Fitting an antibody to a helix-turn-helix protein

How does an antibody grip a surface that mixes charged side chains, aromatic rings and exposed backbone? Polar groups give up water when buried and need new partners, while rings need close-fitting neighbours. Our target, a helix-turn-helix domain-containing protein from Gardnerella, poses this problem across its helices and loops. All structures and binding changes here are computed, and none is measured.

Target: MVTITAETVANNVKYALEESGLTLSETAEKTGIPRTTLTRRLKSANTSPFDVSELLRLSKVTKYSIEDFFKHKQAAIAGKEKSQP

Starting antibody: VH: EVQLLESGGGLVQPGGSLRLSCAASGFSISFIAMNWVRQAPGKGLEWVSSIRGLNHSTYYADSLKGRFTISRDNSKNTLYLQMNSLRAEDTAVYYCARSAFLSFGIWGQGTLVTVSS VL: QSVLTQPPSASGTPGQRVTISCTGTSSDLGDSDAVSWYQQLPGTAPKLLIYGNSSRPSGVPNRFSGSKSGTSASLAISGLRSEDFADYYCGTGPNSGRNSVFGGGTRLEIK

Structure prediction before any mutation:
């Protein structure tokens, strides 16, 4: 059984921001979420998870639905994926 | 190594259909937006289609008029382009490209589609 | 139709600096749009040269630089070399990576 965790949500937000070409500073400006708060949400999601209001604002700037942030990686594909940009 | 390899190009008659494949290796396409870009002989680059990384949302250039369908199979780590009702103006090299930072960061070598009677 | 405008050709001599412009409307190349540049050597696939207006991927020499001001972007190539003979394209995915557009391309000749 695969459970959706706060870390899963934070990683999906990270992917959506990268796909949208948004820096943390640009994200803070467009969402009104302080940059330091964004950093904590993305780095320390288990102790500082995104709340619903923040996810709704992130969905607007990335043009994903809020439900998209709760998706999990399909396990059958991840053989040789590199983790560094 | 991160690589993209297109296949499925060839000669087809007007009105015909063709499916292109793009096999990805070295990364998972399940969280990366993927794209098709084409280039007619002697012409510039033209964006064709994109599929978003977190879902199956798809986008197409207006000029295609619903004739093309982008899809992916995450279990095979492969991107597809189904091309129907092909016309002479669809003759081009078709490139598969991985998105990064609102850019096409990694490109395949391309596969040639020729539409001719 | 959203088309970014580039000069069809440019030229320079070895060692010189050349710039290639890319212009659009505010809807195509506004304040929130990031410009990328691609180099296409003869007979090859395009290669990302500049992203995010001015950032270079690993392996791209610093003699390639990008900038954006208003609805205009520029690629500068300093210290021109014969290997810089290529077509250069600007591009953007305005408002998201979903809907990308390209300029018409610029053929750079080294004379």
């Amino acid at each position: 059984m695969v459970t959706i965790t706060a870390e899963t949500v934070a990683n999906n937000v990270k992917y959506a921001l990268e796909e949208s070409g948004l820096t943390l500073s640009e994200t803070a400006e467009k969402t009104g979420i302080p940059r330091t708060t964004l950093t904590r949400r993305l780095k320390s999601a288990n102790t500082s998870p995104f709340d619903v209001s923040e996810l709704l604002r992130l969905s607007k700037v990335t043009k994903y639905s809020i439900e998209d942030f709760f998706k999990h990686k399909q396990a059958a594909i991840a053989g040789k994926e590199k983790s560094q940009p | 190594e991160v690589q993209l390899l297109e296949s499925g190009g060839g000669l087809v008659q007007p009105g015909g259909s063709l499916r292109l494949s793009c096999a990805a290796s070295g990364f998972s396409i399940s969280f990366i937006a993927m794209n098709w870009v084409r280039q007619a002989p002697g012409k510039g680059l033209e964006w064709v289609s994109s599929i978003r990384g977190l879902n199956h949302s798809t986008y197409y250039a207006d000029s295609l008029k619903g004739r093309f369908t982008i899809s992916r199979d995450n279990s095979k780590n492969t991107l597809y382009l189904q091309m129907n009702s092909l016309r002479a103006e669809d003759t081009a090299v078709y490139y598969c490209a991985r998105s990064a930072f609102l850019s096409f960061g990694i490109w395949g070598q391309g596969t040639l589609v020729t539409v001719s009677s | 139709q959203s088309v970014l405008t580039q000069p069809p050709s440019a030229s320079g001599t070895p060692g010189q600096r050349v710039t290639i412009s890319c212009t659009g409307t505010s809807s195509d190349l506004g304040d929130s749009d990031a410009v990328s540049w691609y180099q296409q050597l003869p007979g090859t696939a395009p290669k990302l040269l500049i992203y995010g207006n001015s950032s270079r991927p690993s392996g791209v020499p610093n003699r390639f630089s990008g900038s954006k001001s208003g609805t205009s972007a520029s690629l500068a190539i300093s210290g021109l070399r014969s290997e810089d003979f290529a077509d250069y394209y600007c591009g953007t995915g305005p408002n998201s990576g979903r809907n990308s557009v390209f300029g018409g391309g610029t053929r750079l000749e080294i004379k």

Numbering is sequential along each chain. Antibody residues carry VH or VL, and all others belong to the target. Each mutant is built on and compared with the template, the best design so far.

Problem: Does VH p.Arg52Met + p.Phe101Tyr strengthen the hold on the target?

Solution: No, predicted binding is far weaker, and no reliable pose emerges. In the template, VH Arg52 in CDR-H2 forms a salt bridge with Glu19, hydrogen-bonds to the backbone of Thr62 and Lys63, and rests against Tyr64. VH Phe101 in CDR-H3 lies against Glu18. Methionine cannot supply arginine's polar bonds, a plausible cause, though the tyrosine may contribute.

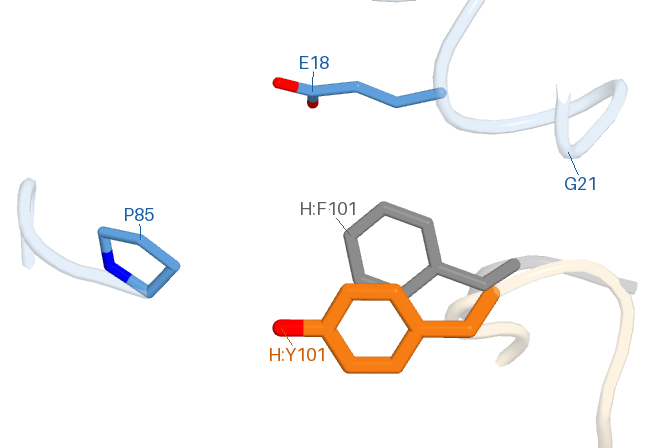
VH p.Phe101Tyr is overlaid on the template's pose near Glu18 and Gly21, with the old side chain gray, the new one orange and target residues blue. The close-ups each come from a single predicted structure, whose polar contacts are dashed; the text follows the consensus of the predictions, so the two can differ.

Problem: Which better describes VH p.Ser28Thr + p.Phe31Asn, a stronger binder than the template or a weaker one?

Solution: A far weaker one, by prediction, with no trustworthy pose. Within CDR-H1, VH Ser28 only grazes the target, but VH Phe31 sits against Tyr15 and Lys73. Small, polar asparagine probably cannot replace that ring's broad surface.

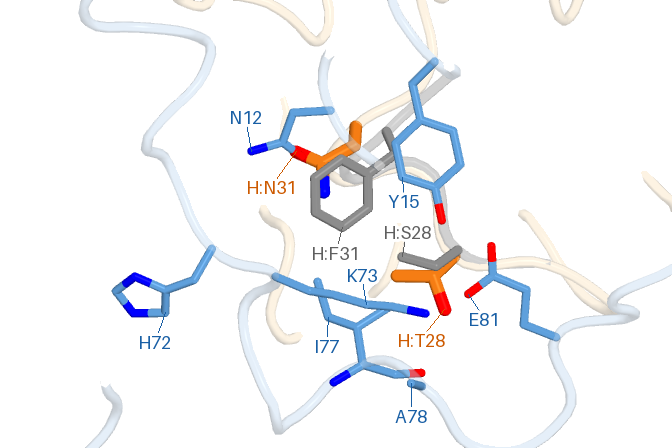
VH p.Ser28Thr + p.Phe31Asn is overlaid on the template's pose near Tyr15, Lys73 and Ile77.

Problem: If we make VH p.Leu54Phe + p.Phe101Arg, would you call the result stronger or weaker?

Solution: Far weaker, the model says, and it cannot place the antibody with confidence. VH Leu54 in CDR-H2 nestles against Asn12 and Tyr64, where a rigid ring may fit poorly. Arginine at VH 101 might seem suited to Glu18, but the pair shows no benefit.

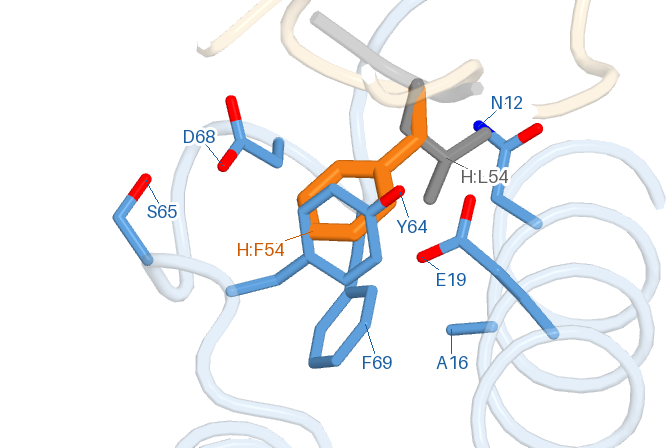
VH p.Leu54Phe is overlaid on the template's pose near Asn12, Tyr64 and Phe69.

Problem: Would VH p.Gly26Lys + p.Phe101His hurt the grip?

Solution: No, it is predicted to improve it, and this mutant becomes the template. VH Gly26 in CDR-H1 brushed Lys80 and Glu81, whereas the lysine finds no steady partner. VH His101 only skims Glu18 and Gly21. The pose shifts, bringing VL Ser96 against Lys63. A smaller, more polar ring may suit this acidic spot, but the contacts do not clearly explain the gain.

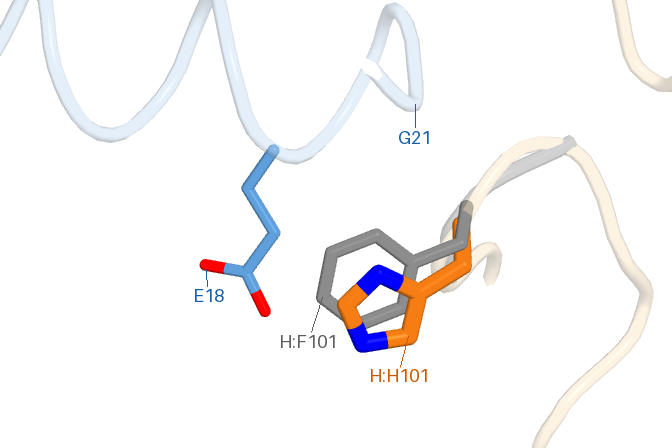
VH p.Phe101His is shown near Glu18 and Gly21, with the old antibody overlaid on the new pose.

Problem: Does VH p.Arg52Lys + p.Thr58Val tighten binding?

Solution: No, predicted binding gets weaker. In a shifted pose, VH Lys52 keeps the contacts with Tyr64 and the Lys63 backbone, but loses the Glu19 salt bridge and the Thr62 bond. VH 58 in CDR-H2 has no steady contact before or after, so the lost bonds are the likelier cause.

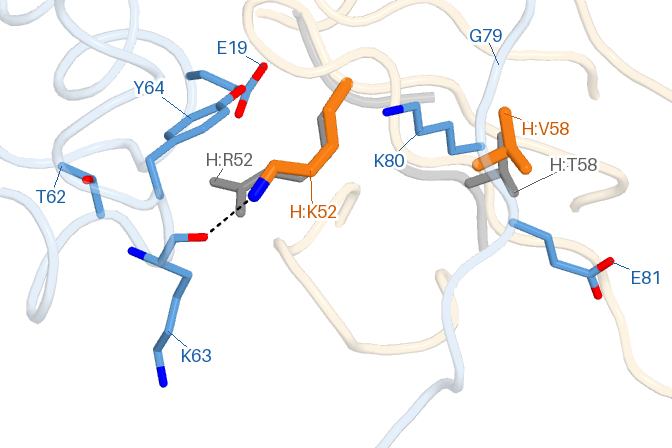
VH p.Arg52Lys + p.Thr58Val is shown with Glu19, Thr62, Lys63 and Tyr64.

Problem: Is VH p.Ile51His + p.Leu102Tyr a stronger binder or a weaker one?

Solution: A much weaker one in the model. VH Leu102 in CDR-H3 touched Ser20, and tyrosine adds Lys63 and a hydrogen bond to the Val61 backbone. The pose moves, gaining bonds at Glu19 and Gly21 but separating VL Ser96 from Lys63. Extra contacts thus guarantee nothing. VH 51 in CDR-H2 has no steady target contact either way, though histidine could disturb the loop's support.

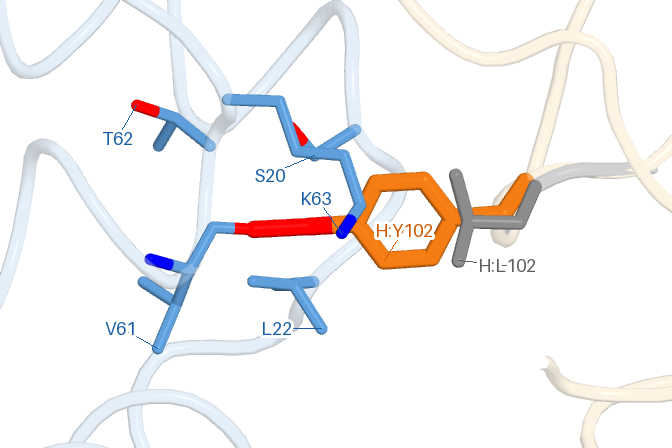
VH p.Leu102Tyr is shown near Ser20, Val61 and Lys63, with the old antibody overlaid on the new pose.

Problem: With VH p.Tyr59Glu + p.Leu102Ile, would you expect stronger or weaker binding?

Solution: Far weaker, as computed. VH Ile102 reaches Thr62 and Lys63 as well as Ser20, and the VH Phe31 backbone gains a bond to Tyr15, but VL Ser96 again loses Lys63. VH 59 in CDR-H2 makes no lasting contact in either form. Isoleucine's branching or the added charge may unsettle the pose, and we cannot tell which.

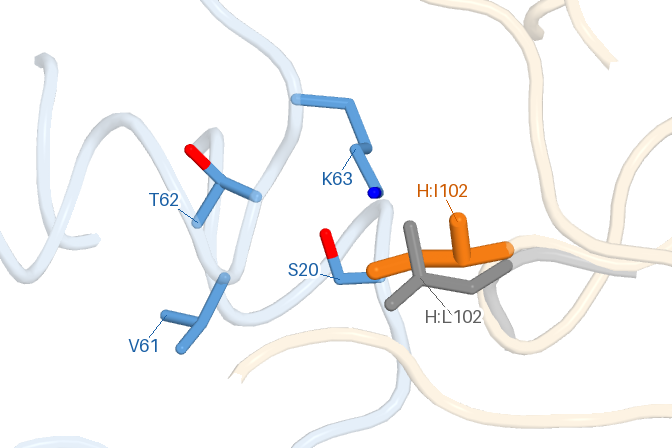
VH p.Leu102Ile is shown near Ser20, Thr62 and Lys63, with the old antibody overlaid on the new pose.

Problem: Would VH p.Ser28Thr + p.Leu102Gly loosen the grip?

Solution: No, the predicted grip improves, and both swaps enter the template. VH Gly102 trades leucine's Ser20 contact for a backbone-to-backbone hydrogen bond with Glu19. As the pose adjusts, the backbone of VH Ala33 bonds to Tyr15, while VH Phe31 leaves that ring. VH 28 has no steady contact either way. Shedding a side chain plausibly lets CDR-H3 approach the end of the target helix.

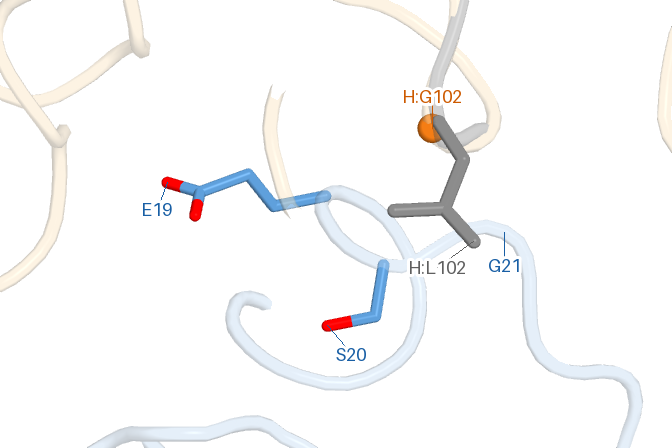
VH p.Leu102Gly is shown near Glu19, Ser20 and Gly21, with the old antibody overlaid on the new pose.

Problem: Does VH p.Ala33Arg + p.Gly102Phe strengthen the hold?

Solution: No, predicted binding falls sharply, leaving no dependable pose. VH Ala33 in CDR-H1 and VH Gly102 both sit right against Glu19. Two bulky replacements probably crowd it, whatever attraction arginine's charge offers.

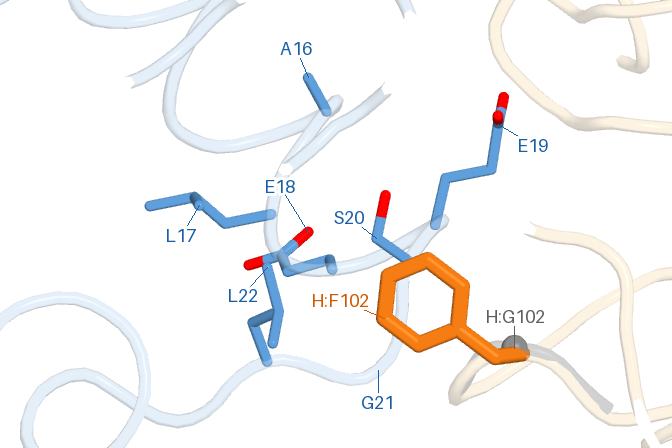
VH p.Gly102Phe is overlaid on the template's pose near Glu18, Glu19 and Ser20.

Problem: Which describes VH p.Gly102Ile + VL p.Asn95Met, stronger than the template or weaker?

Solution: Far weaker, according to the model. VH Ile102 touches Ser20 but lacks glycine's bond to Glu19. VL Asn95 in CDR-L3 lay against Glu19, which methionine merely brushes, and VH Ala33 loses its Tyr15 bond. Both swaps seem to ease the antibody away from Glu19.

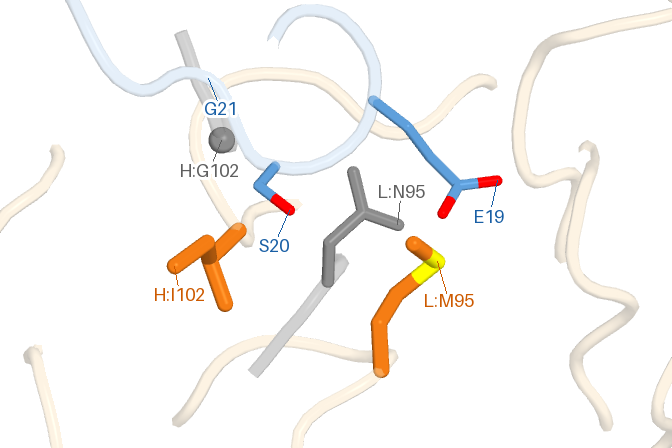
VH p.Gly102Ile + VL p.Asn95Met is shown with Glu19, Ser20 and Gly21.

Problem: If we make VH p.Leu54Asp + p.Gly102Thr, is the result stronger or weaker?

Solution: Much weaker by prediction, with no credible pose. VH Leu54 now lies among Asn12, Tyr15, Tyr64, Asp68 and Phe69. Aspartate would put negative charge among aromatic rings and beside another acid, while threonine may obstruct the close backbone approach at VH 102.

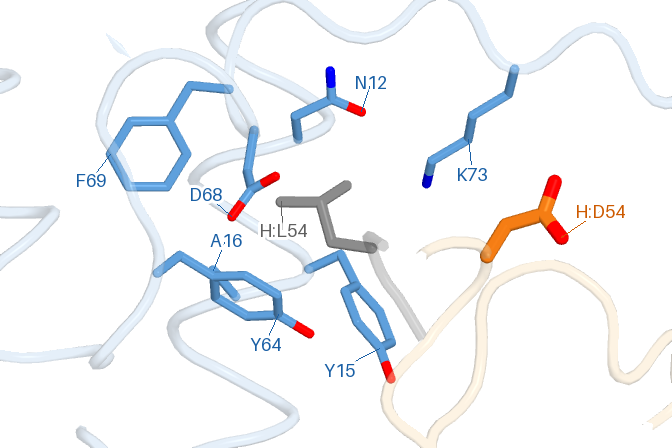
VH p.Leu54Asp is overlaid on the template's pose near Tyr15, Tyr64, Asp68 and Phe69.

Problem: Would VH p.His101Val + p.Gly102Ser hurt the grip?

Solution: Yes, it is expected to weaken binding. In the current template, these positions bond backbone to backbone with Glu18 and Glu19, respectively. Both bonds give way to glancing contacts, and VH Ala33 loses its Tyr15 bond, although VH Arg52 lies closer against Glu19. Side chains can apparently govern whether the backbone fits.

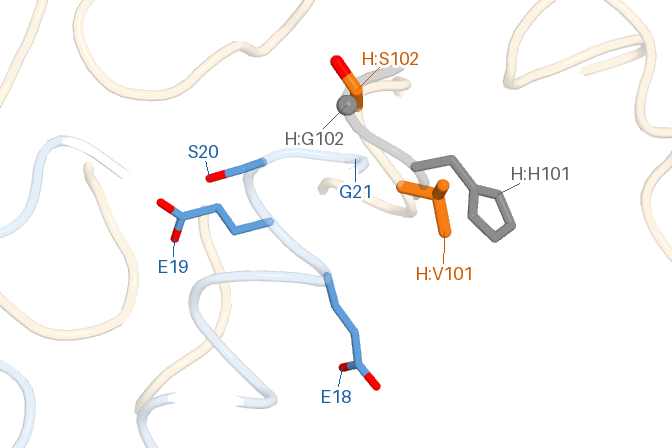
VH p.His101Val + p.Gly102Ser is shown with Glu18, Glu19, Ser20 and Gly21.

Problem: Does VH p.Arg52Lys + VL p.Asn95Gln strengthen binding?

Solution: No, predicted binding stays roughly where it was, and the template stands. This time VH Lys52 keeps the Glu19 salt bridge along with the Tyr64 contact, though the bonds to Thr62 and Lys63 go. VL Gln95 loses touch with Glu19. Set beside the earlier lysine mutant, this suggests that the salt bridge matters most, though the templates and partner swaps differ.

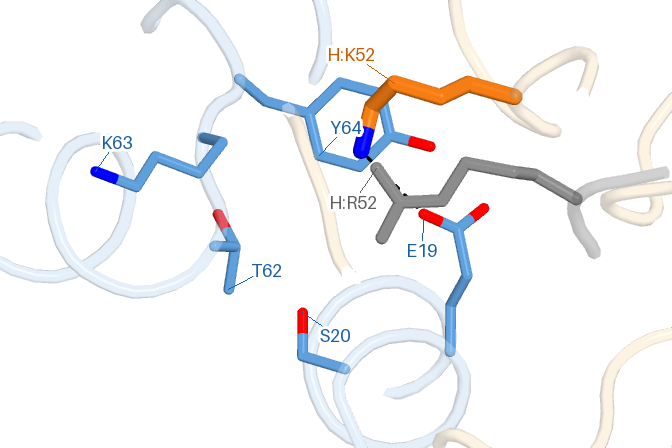
VH p.Arg52Lys is shown with Glu19, Thr62, Lys63 and Tyr64.

Problem: Is VH p.Gly53Asn + p.Leu54Ser the stronger binder or the weaker?

Solution: Far weaker in the computation, which yields no convincing pose. The backbone of VH Gly53 in CDR-H2 bonds to Glu19 and Tyr64. Asparagine may distort that close fit, and serine would give up most of leucine's nonpolar surface.

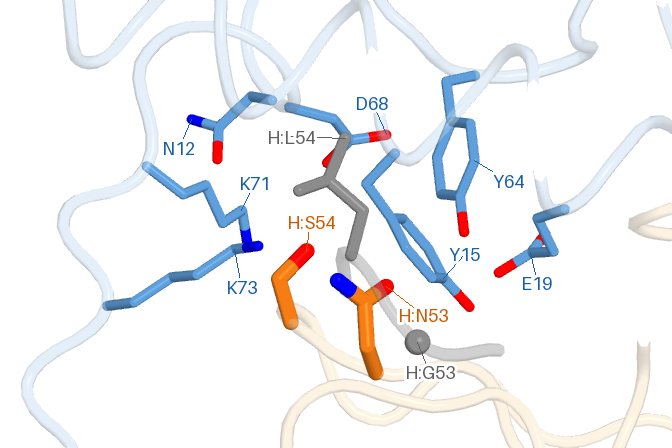
VH p.Gly53Asn + p.Leu54Ser is overlaid on the template's pose near Asn12, Glu19 and Tyr64.

Problem: If we make VH p.Ser99Thr, would you call the result stronger or weaker?

Solution: Stronger, by prediction, and it becomes the template. VH Ser99 in CDR-H3 had no steady contact, whereas threonine rests against Glu19. In the shifted pose, VH Phe31 regains Tyr15 and VH Ala33 loses its bond there. This lone swap earns the credit, probably because its extra methyl fills a small gap.

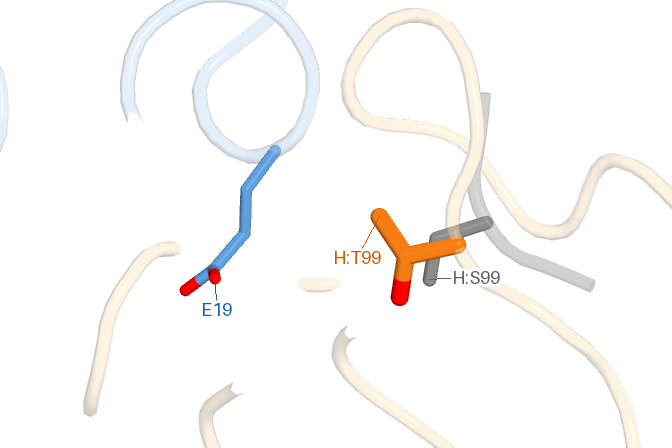
VH p.Ser99Thr is shown with Glu19.

The best design carries VH p.Gly26Lys + p.Ser28Thr + p.Ser99Thr + p.Phe101His + p.Leu102Gly. It is predicted to bind far better than the start, with a confidently modelled interface.

Final antibody: VH: EVQLLESGGGLVQPGGSLRLSCAASKFTISFIAMNWVRQAPGKGLEWVSSIRGLNHSTYYADSLKGRFTISRDNSKNTLYLQMNSLRAEDTAVYYCARTAHGSFGIWGQGTLVTVSS VL: QSVLTQPPSASGTPGQRVTISCTGTSSDLGDSDAVSWYQQLPGTAPKLLIYGNSSRPSGVPNRFSGSKSGTSASLAISGLRSEDFADYYCGTGPNSGRNSVFGGGTRLEIK

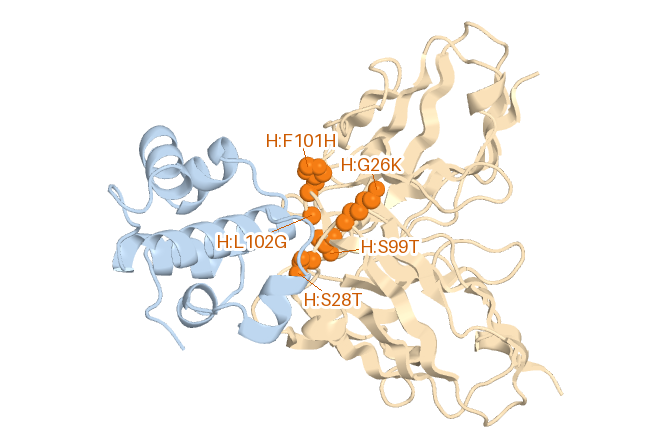
The final complex has the target in pale blue and the antibody in pale orange, with changed side chains as orange spheres.

What does this target want? The predictions favor a snug surround for Glu19: a positive side chain at VH 52 that reaches it, small VH Ala33 and Gly53, and threonine at VH 99. They favor histidine at VH 101 and glycine at VH 102, both of which bond to Glu18 in the final pose. VH Leu54 supplies a nonpolar fit against Tyr64 and Phe69, and VH Phe31 lays a ring against Tyr15 and Lys71 to Lys73. VH Asn55, never varied, hydrogen-bonds to Asp68.

The predictions disfavor losing the salt bridge, adding bulk at VH 33, 53 or 102, and putting polar residues at VH 31 or 54 or a ring at VH 54. Since these warnings come from paired swaps, each remains an inference.